# Shaping a minibinder for a Rerduovirus tail assembly chaperone

The target, a Rerduovirus tail assembly chaperone: MSNTYSLDQLRADLDKEFAPVVIRVDGEDLVLRNVLRCGETERNAVLDLLAEFESDEDSAEDAEAVKRSLEVIREVLTVIVKDGKGKKLVDALDGDAALTMSVFSKWQAEAQVGEA

The starting binder, 86 residues long: PSPGEREEHRDFLLDVVAIIMMTIKLLIKLASANYNRSKKAIEEDPELGEEEREGLREFMAFIARIIALFTAQYNKHARVDARLRQ

In silico complex, binder last:
Amino acid sequence: MSNTYSLDQLRADLDKEFAPVVIRVDGEDLVLRNVLRCGETERNAVLDLLAEFESDEDSAEDAEAVKRSLEVIREVLTVIVKDGKGKKLVDALDGDAALTMSVFSKWQAEAQVGEA
Amino acid sequence: PSPGEREEHRDFLLDVVAIIMMTIKLLIKLASANYNRSKKAIEEDPELGEEEREGLREFMAFIARIIALFTAQYNKHARVDARLRQ
């Protein structure tokens, strides 16, 4: 009995430590999971997407490479949004490159590994 | 923690750091594309007015600072990656 915990309280504690990014779309809060809160399946999907892009030799000056970069971002966002709501987020971004980069950079900024 | 638990924790951290580094690199590529597009416009578009050219120069200076910040974060995590792999 001495180490009894509420699952809801433990979940809340993890959400404080590894904060998500929340984007409100049409009155609904879409939750982008912190990378440290993603399951192994989601992390592997994100790694596969990013690794495929990293093997691309295209320069940042190539308009087609920019287009592919934005598509990879959309795919990563689709994976990381909680409850399968990734498509709703991506549809709401409506191909707006600046908005897409803004959302993605906010998500990236919450993912940090401290010096050990 | 046991040796097996340390190995699993390290593998998890390697995956997380890889995602962080790859996402930063992706953002640097996109920021660099914006910088280079603005540079080409200043150099090659005769229809840009002086006010528009100055706005592009200010944007380029801002993006260059953002790229430097992303690069520093990338290098920080590259050091973490190297340490985890030892």
């Amino acid at each position: 009995m001495s180490n009894t915990y509420s699952l809801d309280q433990l979940r809340a504690d993890l959400d404080k430590e590894f904060a998500p990014v929340v984007i409100r779309v049409d009155g609904e809060d879409l939750v982008l999971r912190n990378v440290l809160r993603c399951g192994e399946t989601e992390r592997n999907a994100v790694l596969d997407l990013l690794a495929e892009f990293e093997s691309d030799e295209d320069s940042a000056e190539d308009a087609e490479a920019v287009k592919r970069s934005l598509e990879v971002i959309r795919e990563v966002l689709t994976v990381i949004v909680k409850d399968g709501k990734g498509k709703k987020l991506v549809d709401a971004l409506d191909g707006d490159a600046a908005l897409t980069m803004s959302v993605f950079s906010k998500w990236q900024a919450e993912a940090q590994v401290g010096e050990a | 923690p046991s040796p097996g638990e340390r190995e699993e924790h390290r593998d998890f951290l390697l995956d997380v750091v890889a995602i962080i580094m790859m996402t930063i690199k992706l953002l640097i590529k996109l920021a660099s594309a914006n910088y280079n597009r603005s540079k080409k416009a200043i150099e090659e578009d005769p229809e840009l007015g002086e006010e528009e050219r100055e706005g592009l120069r200010e944007f380029m200076a801002f993006i260059a600072r953002i790229i430097a910040l992303f690069t520093a974060q990338y290098n920080k995590h590259a050091r973490v990656d190297a340490r985890l792999r030892q």

The site is mostly helical. Binder helix 1 lies along hydrophobic target residues, including L36, L47, L50, F53 and F104, while helix 2 reaches the target loop around Q112. All structures and binding outcomes here are computed, and none has been checked by experiment.

## Design 1: H77Y

Would H77Y tighten or loosen the grip on the target?

Prediction: Loosen it.

On binder helix 2, H77 rests against target Q112. Tyrosine hydrogen-bonds to that residue and to the backbone of target V113. It also packs against V113, which loses its contact with binder V17, so the larger ring may compete with a neighbour. The start remains the running best.

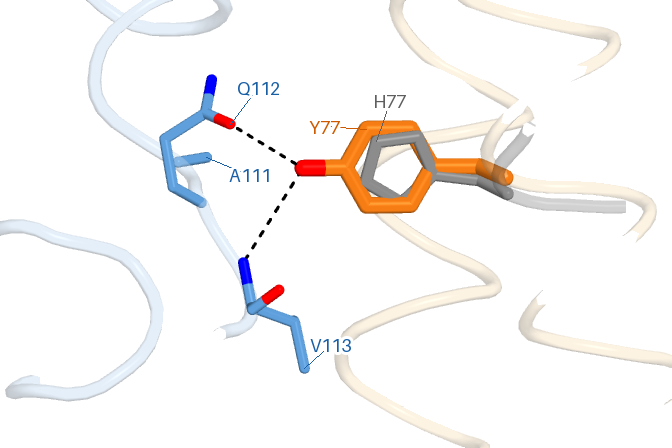
H77Y beside target A111, Q112 and V113, with the old side chain gray, the new one orange and target residues blue. Each close-up shows one of several predicted models, with close polar atoms joined by dashes; the text follows the consensus of the predictions, so the two can differ.

## Design 2: I20E and K76R

Is I20E with K76R an upgrade over the running best for binding?

Prediction: No, it's a downgrade.

On binder helix 1, E20 keeps isoleucine's contacts with target A111 and Q112 and adds a hydrogen bond to the latter's backbone. Binder K76 only grazes the target loop, and arginine finds no lasting partner. Partly burying a charge at position 20 may cost more than the bond repays.

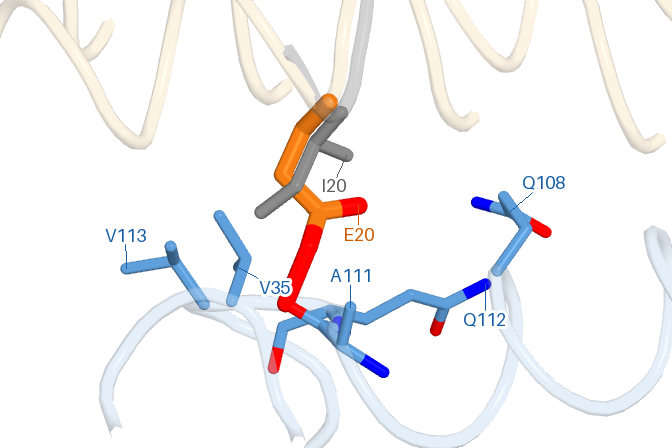
I20E near target V35, A111 and Q112.

## Design 3: D11Q and R37M

Is the D11Q, R37M variant an improvement over the running best for binding the target?

Prediction: Yes, an improvement.

Both mutations remove a charge from binder helix 1. Neither position holds a stable target contact before or after, so contacts don't explain the gain. Both mutations are carried forward.

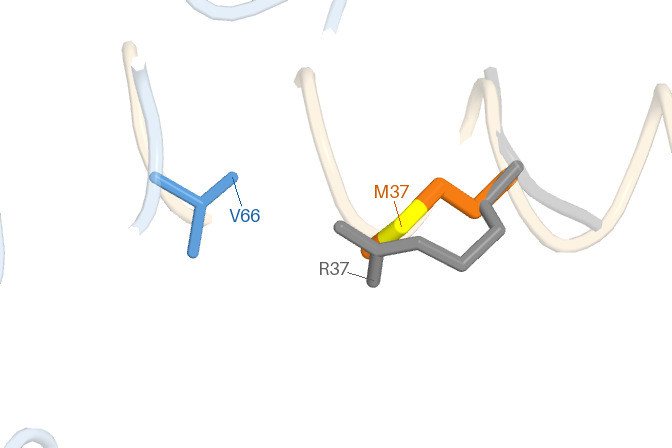
R37M near target V66.

## Design 4: F12W and V16E

Would F12W with V16E tighten or loosen the grip?

Prediction: Loosen it greatly.

In the running best, binder F12 and V16 cover target L36, and F12 also meets target R43. The variant cannot be placed reliably, so its contacts are unknown. Extra bulk, a charge beside leucine, or both could disrupt this patch.

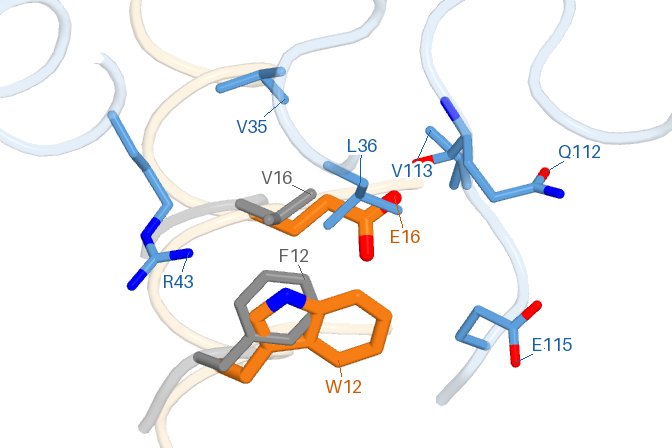
F12W and V16E near target V35, L36 and R43.

## Design 5: I63N

Is I63N an upgrade over the running best?

Prediction: Yes, it's a large upgrade.

On binder helix 2, I63 has no lasting target contact, and asparagine only brushes target M101. Elsewhere, binder L26 gains target V72, binder M37 gains target D62, and binder T23 shifts from target L50 to Q108. The benefit may be indirect, through how the helices settle. I63N is kept.

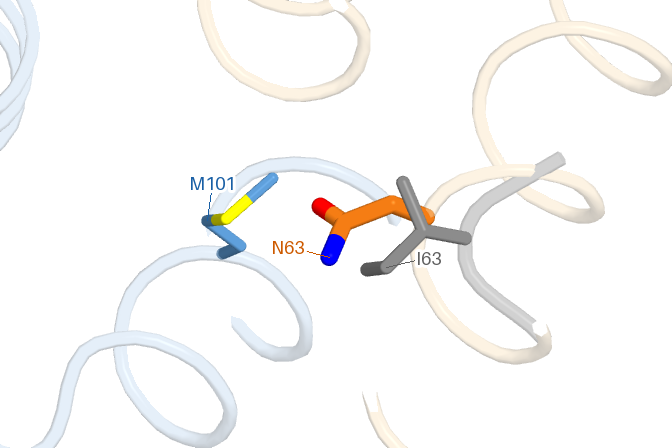
I63N near target M101, with the old binder laid onto the new pose.

## Design 6: I20V and A33E

Does the I20V, A33E variant improve on the running best?

Prediction: No, it's a step backward.

The smaller binder V20 still touches target A111, while position 33 moves from target E61 to A65. Binder Q73 and K76 lose their hydrogen bonds to target Q112. Those losses, or a new negative charge near target E61 and D62, may be responsible.

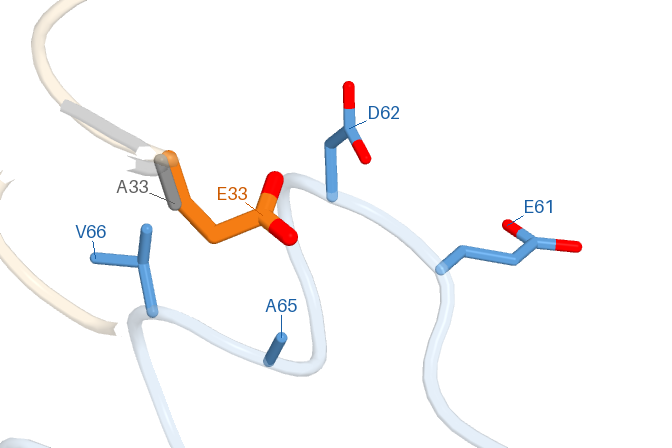
A33E near target E61, D62 and A65.

## Design 7: S32A

Would S32A tighten or loosen the grip?

Prediction: Neither, likely.

On binder helix 1, S32 hydrogen-bonds to target E61. Alanine lacks the hydroxyl and loses the contact, suggesting that this bond contributes little. The running best keeps serine.

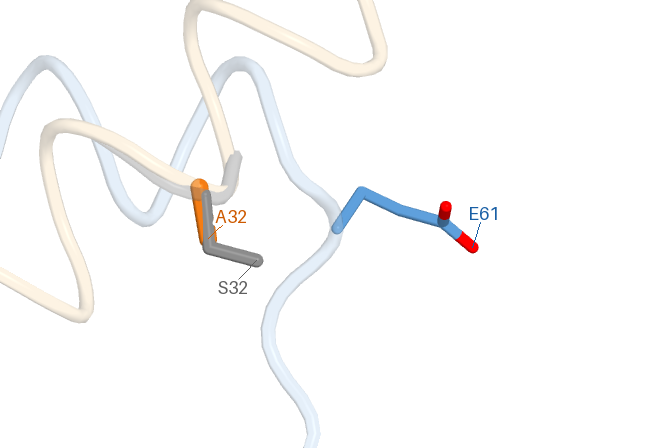
S32A beside target E61.

## Design 8: I19M and T23R

Is I19M with T23R an upgrade for binding?

Prediction: No, it's a steep downgrade.

Binder I19 nestles among target V35, R43, V46 and L47, whereas methionine retains only V35. Binder R23 keeps threonine's partners, target F104 and Q108, and adds L50 and W107. Binder F12 and D15 lose contacts too. Lost branched packing and a long, charged residue on a hydrophobic surface are both plausible costs.

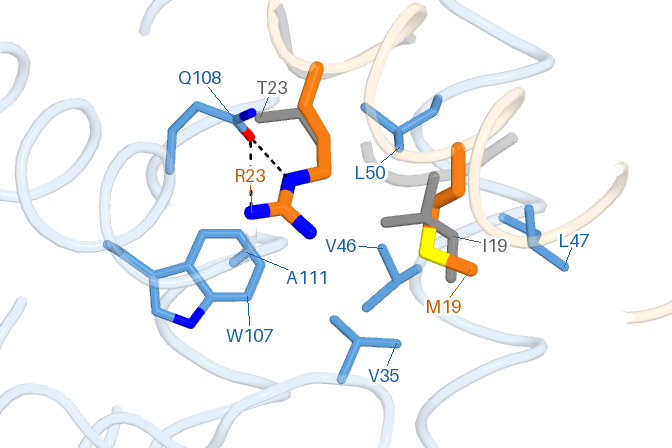
I19M and T23R among target V35, V46, L47, L50 and W107.

## Design 9: T23S and L27H

Is the T23S, L27H variant an improvement over the running best?

Prediction: No, it's a big step backward.

Both binder positions keep target F104 but let go of Q108, and binder F62 loses target A98 and M101. Histidine adds a hydrogen bond to target S105, which apparently cannot make up for the reduced nonpolar packing.

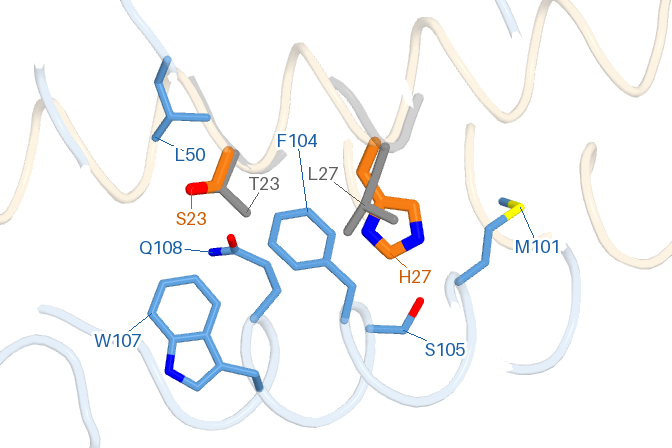
T23S and L27H near target F104, S105 and Q108.

## Design 10: L30P and H77Y

Would L30P with H77Y tighten or loosen the grip?

Prediction: Loosen it sharply.

Binder L30 sits against target V66, S69, L70 and M101. Proline loses L70 and, lacking a backbone NH, probably strains helix 1. Binder Y77 gives up histidine's packing and backbone hydrogen bond with target V113. Since H77Y fares worse alone in Design 1, both mutations may contribute.

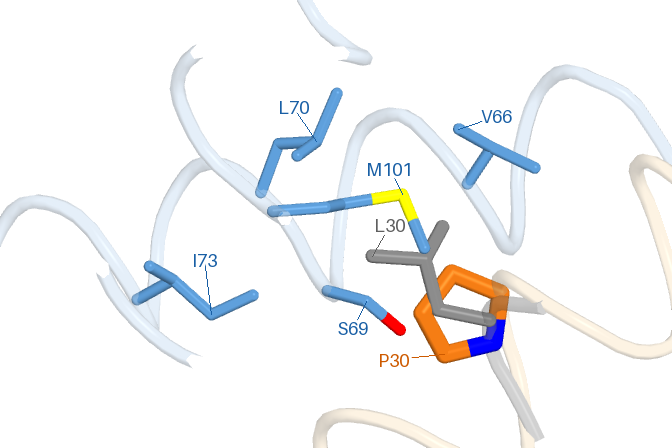
L30P among target V66, S69, L70 and M101.

## Design 11: M22L and I24A

Is M22L with I24A an upgrade over the running best?

Prediction: Yes, it's an upgrade.

Binder L22 keeps methionine's contacts with target L50 and E54. Alanine at 24 largely withdraws from target Q108, which now hydrogen-bonds with binder T23 and the backbone of I20. The smaller side chain may make room for these bonds, though neither mutation is tested alone. Both are carried forward.

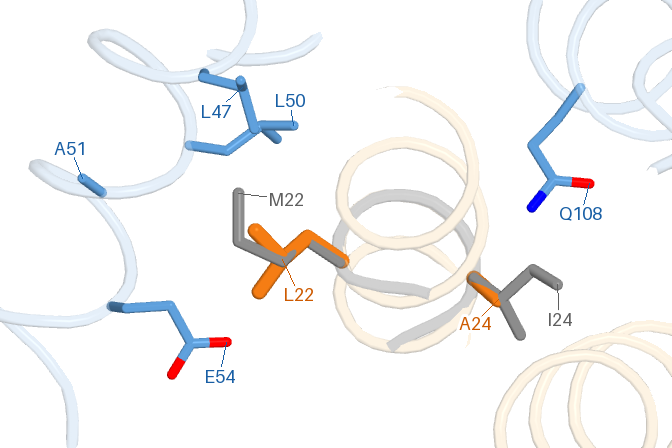
M22L and I24A near target L50, E54 and Q108.

## Design 12: A24T and L27Y

Does the A24T, L27Y variant improve on the running best?

Prediction: No, it's a major step backward.

Binder T24 hydrogen-bonds to target Q108, which alanine only skims. Binder Y27 keeps leucine's contacts with target F104 and S105 and bonds to the M101 backbone. However, binder L30 loses target L70, and binder F62 loses target A98. The added bulk may disturb neighbouring packing.

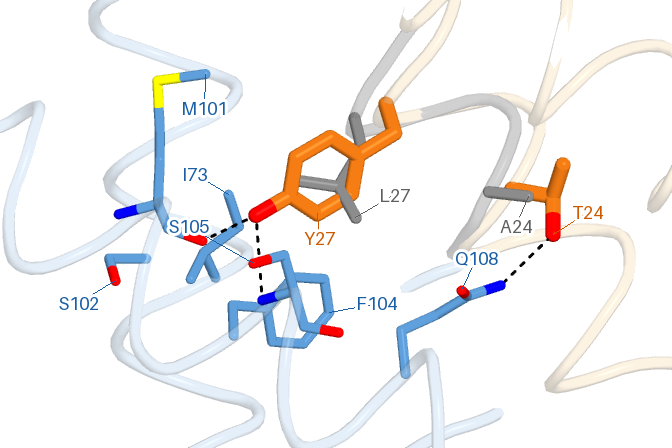
A24T and L27Y near target M101, F104, S105 and Q108.

## Design 13: A24Q and N63A

Would A24Q with N63A tighten or loosen the grip?

Prediction: Loosen it considerably.

Binder Q24 presses on target Q108, whose hydrogen bonds to binder I20 and T23 disappear, consistent with a need for space here. N63A also removes the asparagine favored in Design 5, and its faint contact with target M101. Either change could drive the loss.

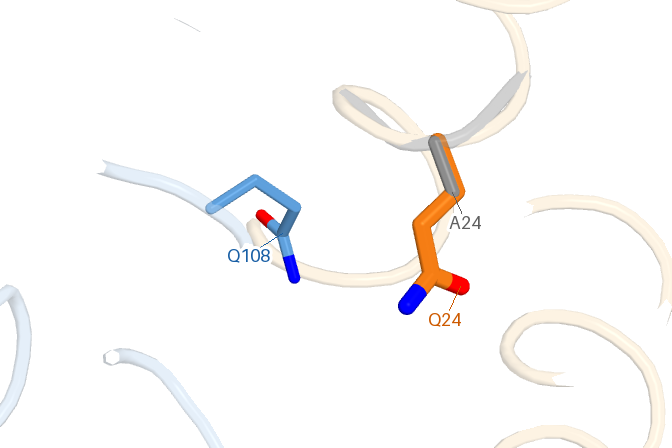
A24Q beside target Q108.

## Design 14: F70M and Q73N

Is F70M with Q73N an upgrade for binding?

Prediction: No, it's a sideways move.

On binder helix 2, M70 keeps target Q108 but loses the ring's contacts with S105 and A109. The shorter binder N73 still bonds to target Q108 and Q112 but misses the A111 backbone. New bonds from binder R83 to the target backbone at G114 and E115 may compensate. Neither mutation is kept.

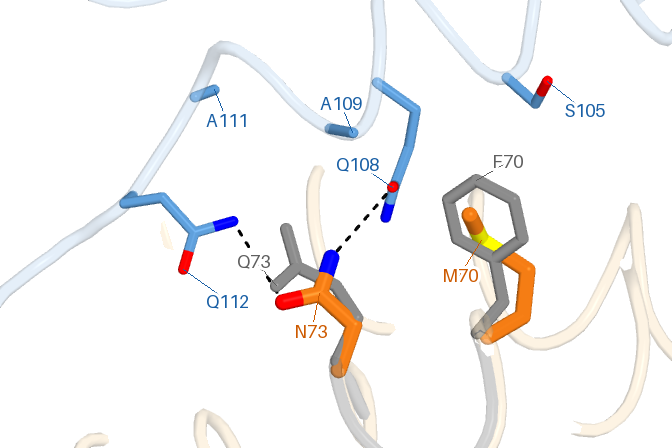
F70M and Q73N near target S105, Q108, A109 and Q112.

## Design 15: A33L and D45N

Is the A33L, D45N variant an improvement over the running best?

Prediction: No, it's on par.

Binder A33 touches target D62, and leucine extends to A65 and V66. Position 45, in a binder loop, has no stable target contact either way. Extra packing here appears to add little, and the running best stands.

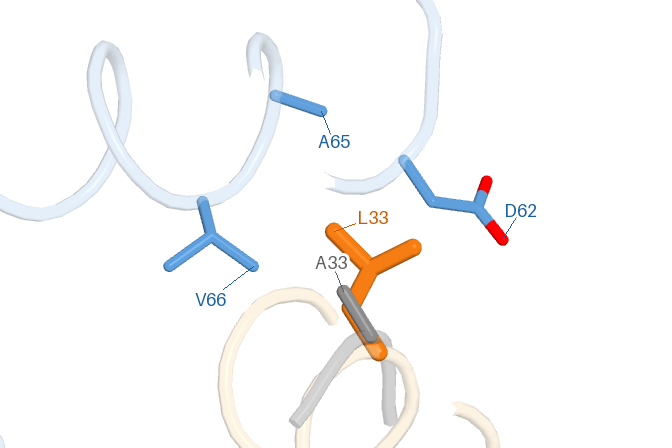
A33L near target D62, A65 and V66.

## Design 16: I20L and F62D

Would I20L with F62D tighten or loosen the grip?

Prediction: Loosen it.

Binder L20 preserves isoleucine's contacts and adds target V35. On binder helix 2, aspartate loses phenylalanine's hold on target A98 and M101, and binder I66 also parts from M101. Trading a hydrophobic ring for a charge seems the likelier cause, though it is not isolated.

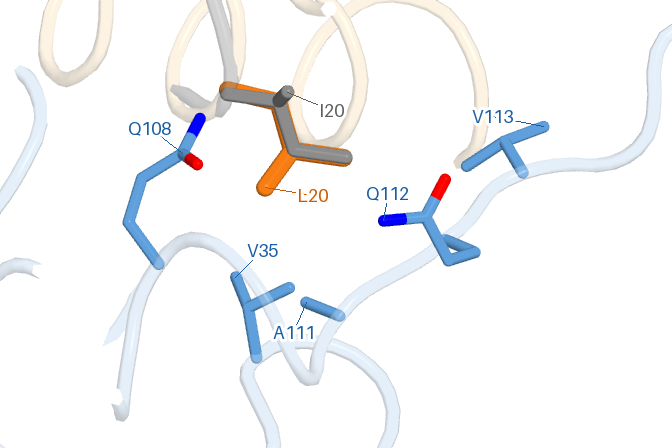
I20L near target V35, Q108 and A111.

## The overall best

Design 11 is predicted to bind best, and far better than the start. It carries D11Q, M22L, I24A, R37M and I63N.

Its sequence: PSPGEREEHRQFLLDVVAIIMLTAKLLIKLASANYNMSKKAIEEDPELGEEEREGLREFMAFNARIIALFTAQYNKHARVDARLRQ

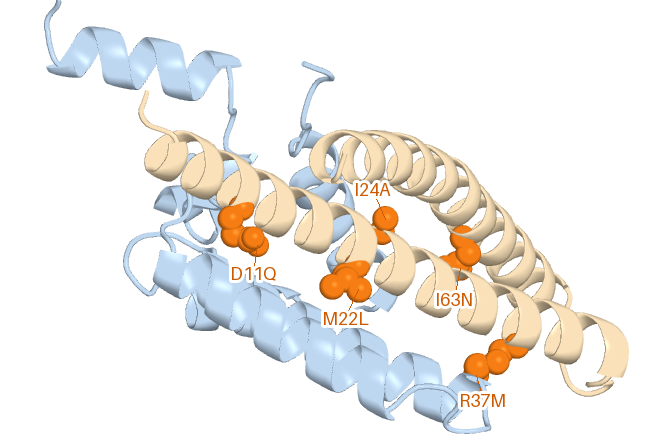
The final complex, with the target pale blue, the binder pale orange and side chains that differ from the start as orange spheres.

## What this target wants

The predictions favor a largely hydrophobic face on binder helix 1. Binder F12, V16 and I19 cover the target patch around L36 and L47, binder L22 meets target L50, and binder L26, L27 and L30 cover the surface around target S69, M101 and F104.

Target Q108 appears best served by hydrogen bonds from binder T23 and the I20 backbone, with a small residue at 24. On binder helix 2, the predictions favor asparagine at 63, hydrophobic F62 against target M101, and polar residues at 73 and 77 facing the target loop, with histidine preferred to tyrosine at 77.

Binder positions 32, 70 and 73 tolerate the substitutions tried. Though they come from paired mutations, the poorer predictions argue against charges at binder 16, 20, 23 and 62, polar rings at 27, and proline at 30. An added hydrogen bond is seldom favored when existing packing is lost with it.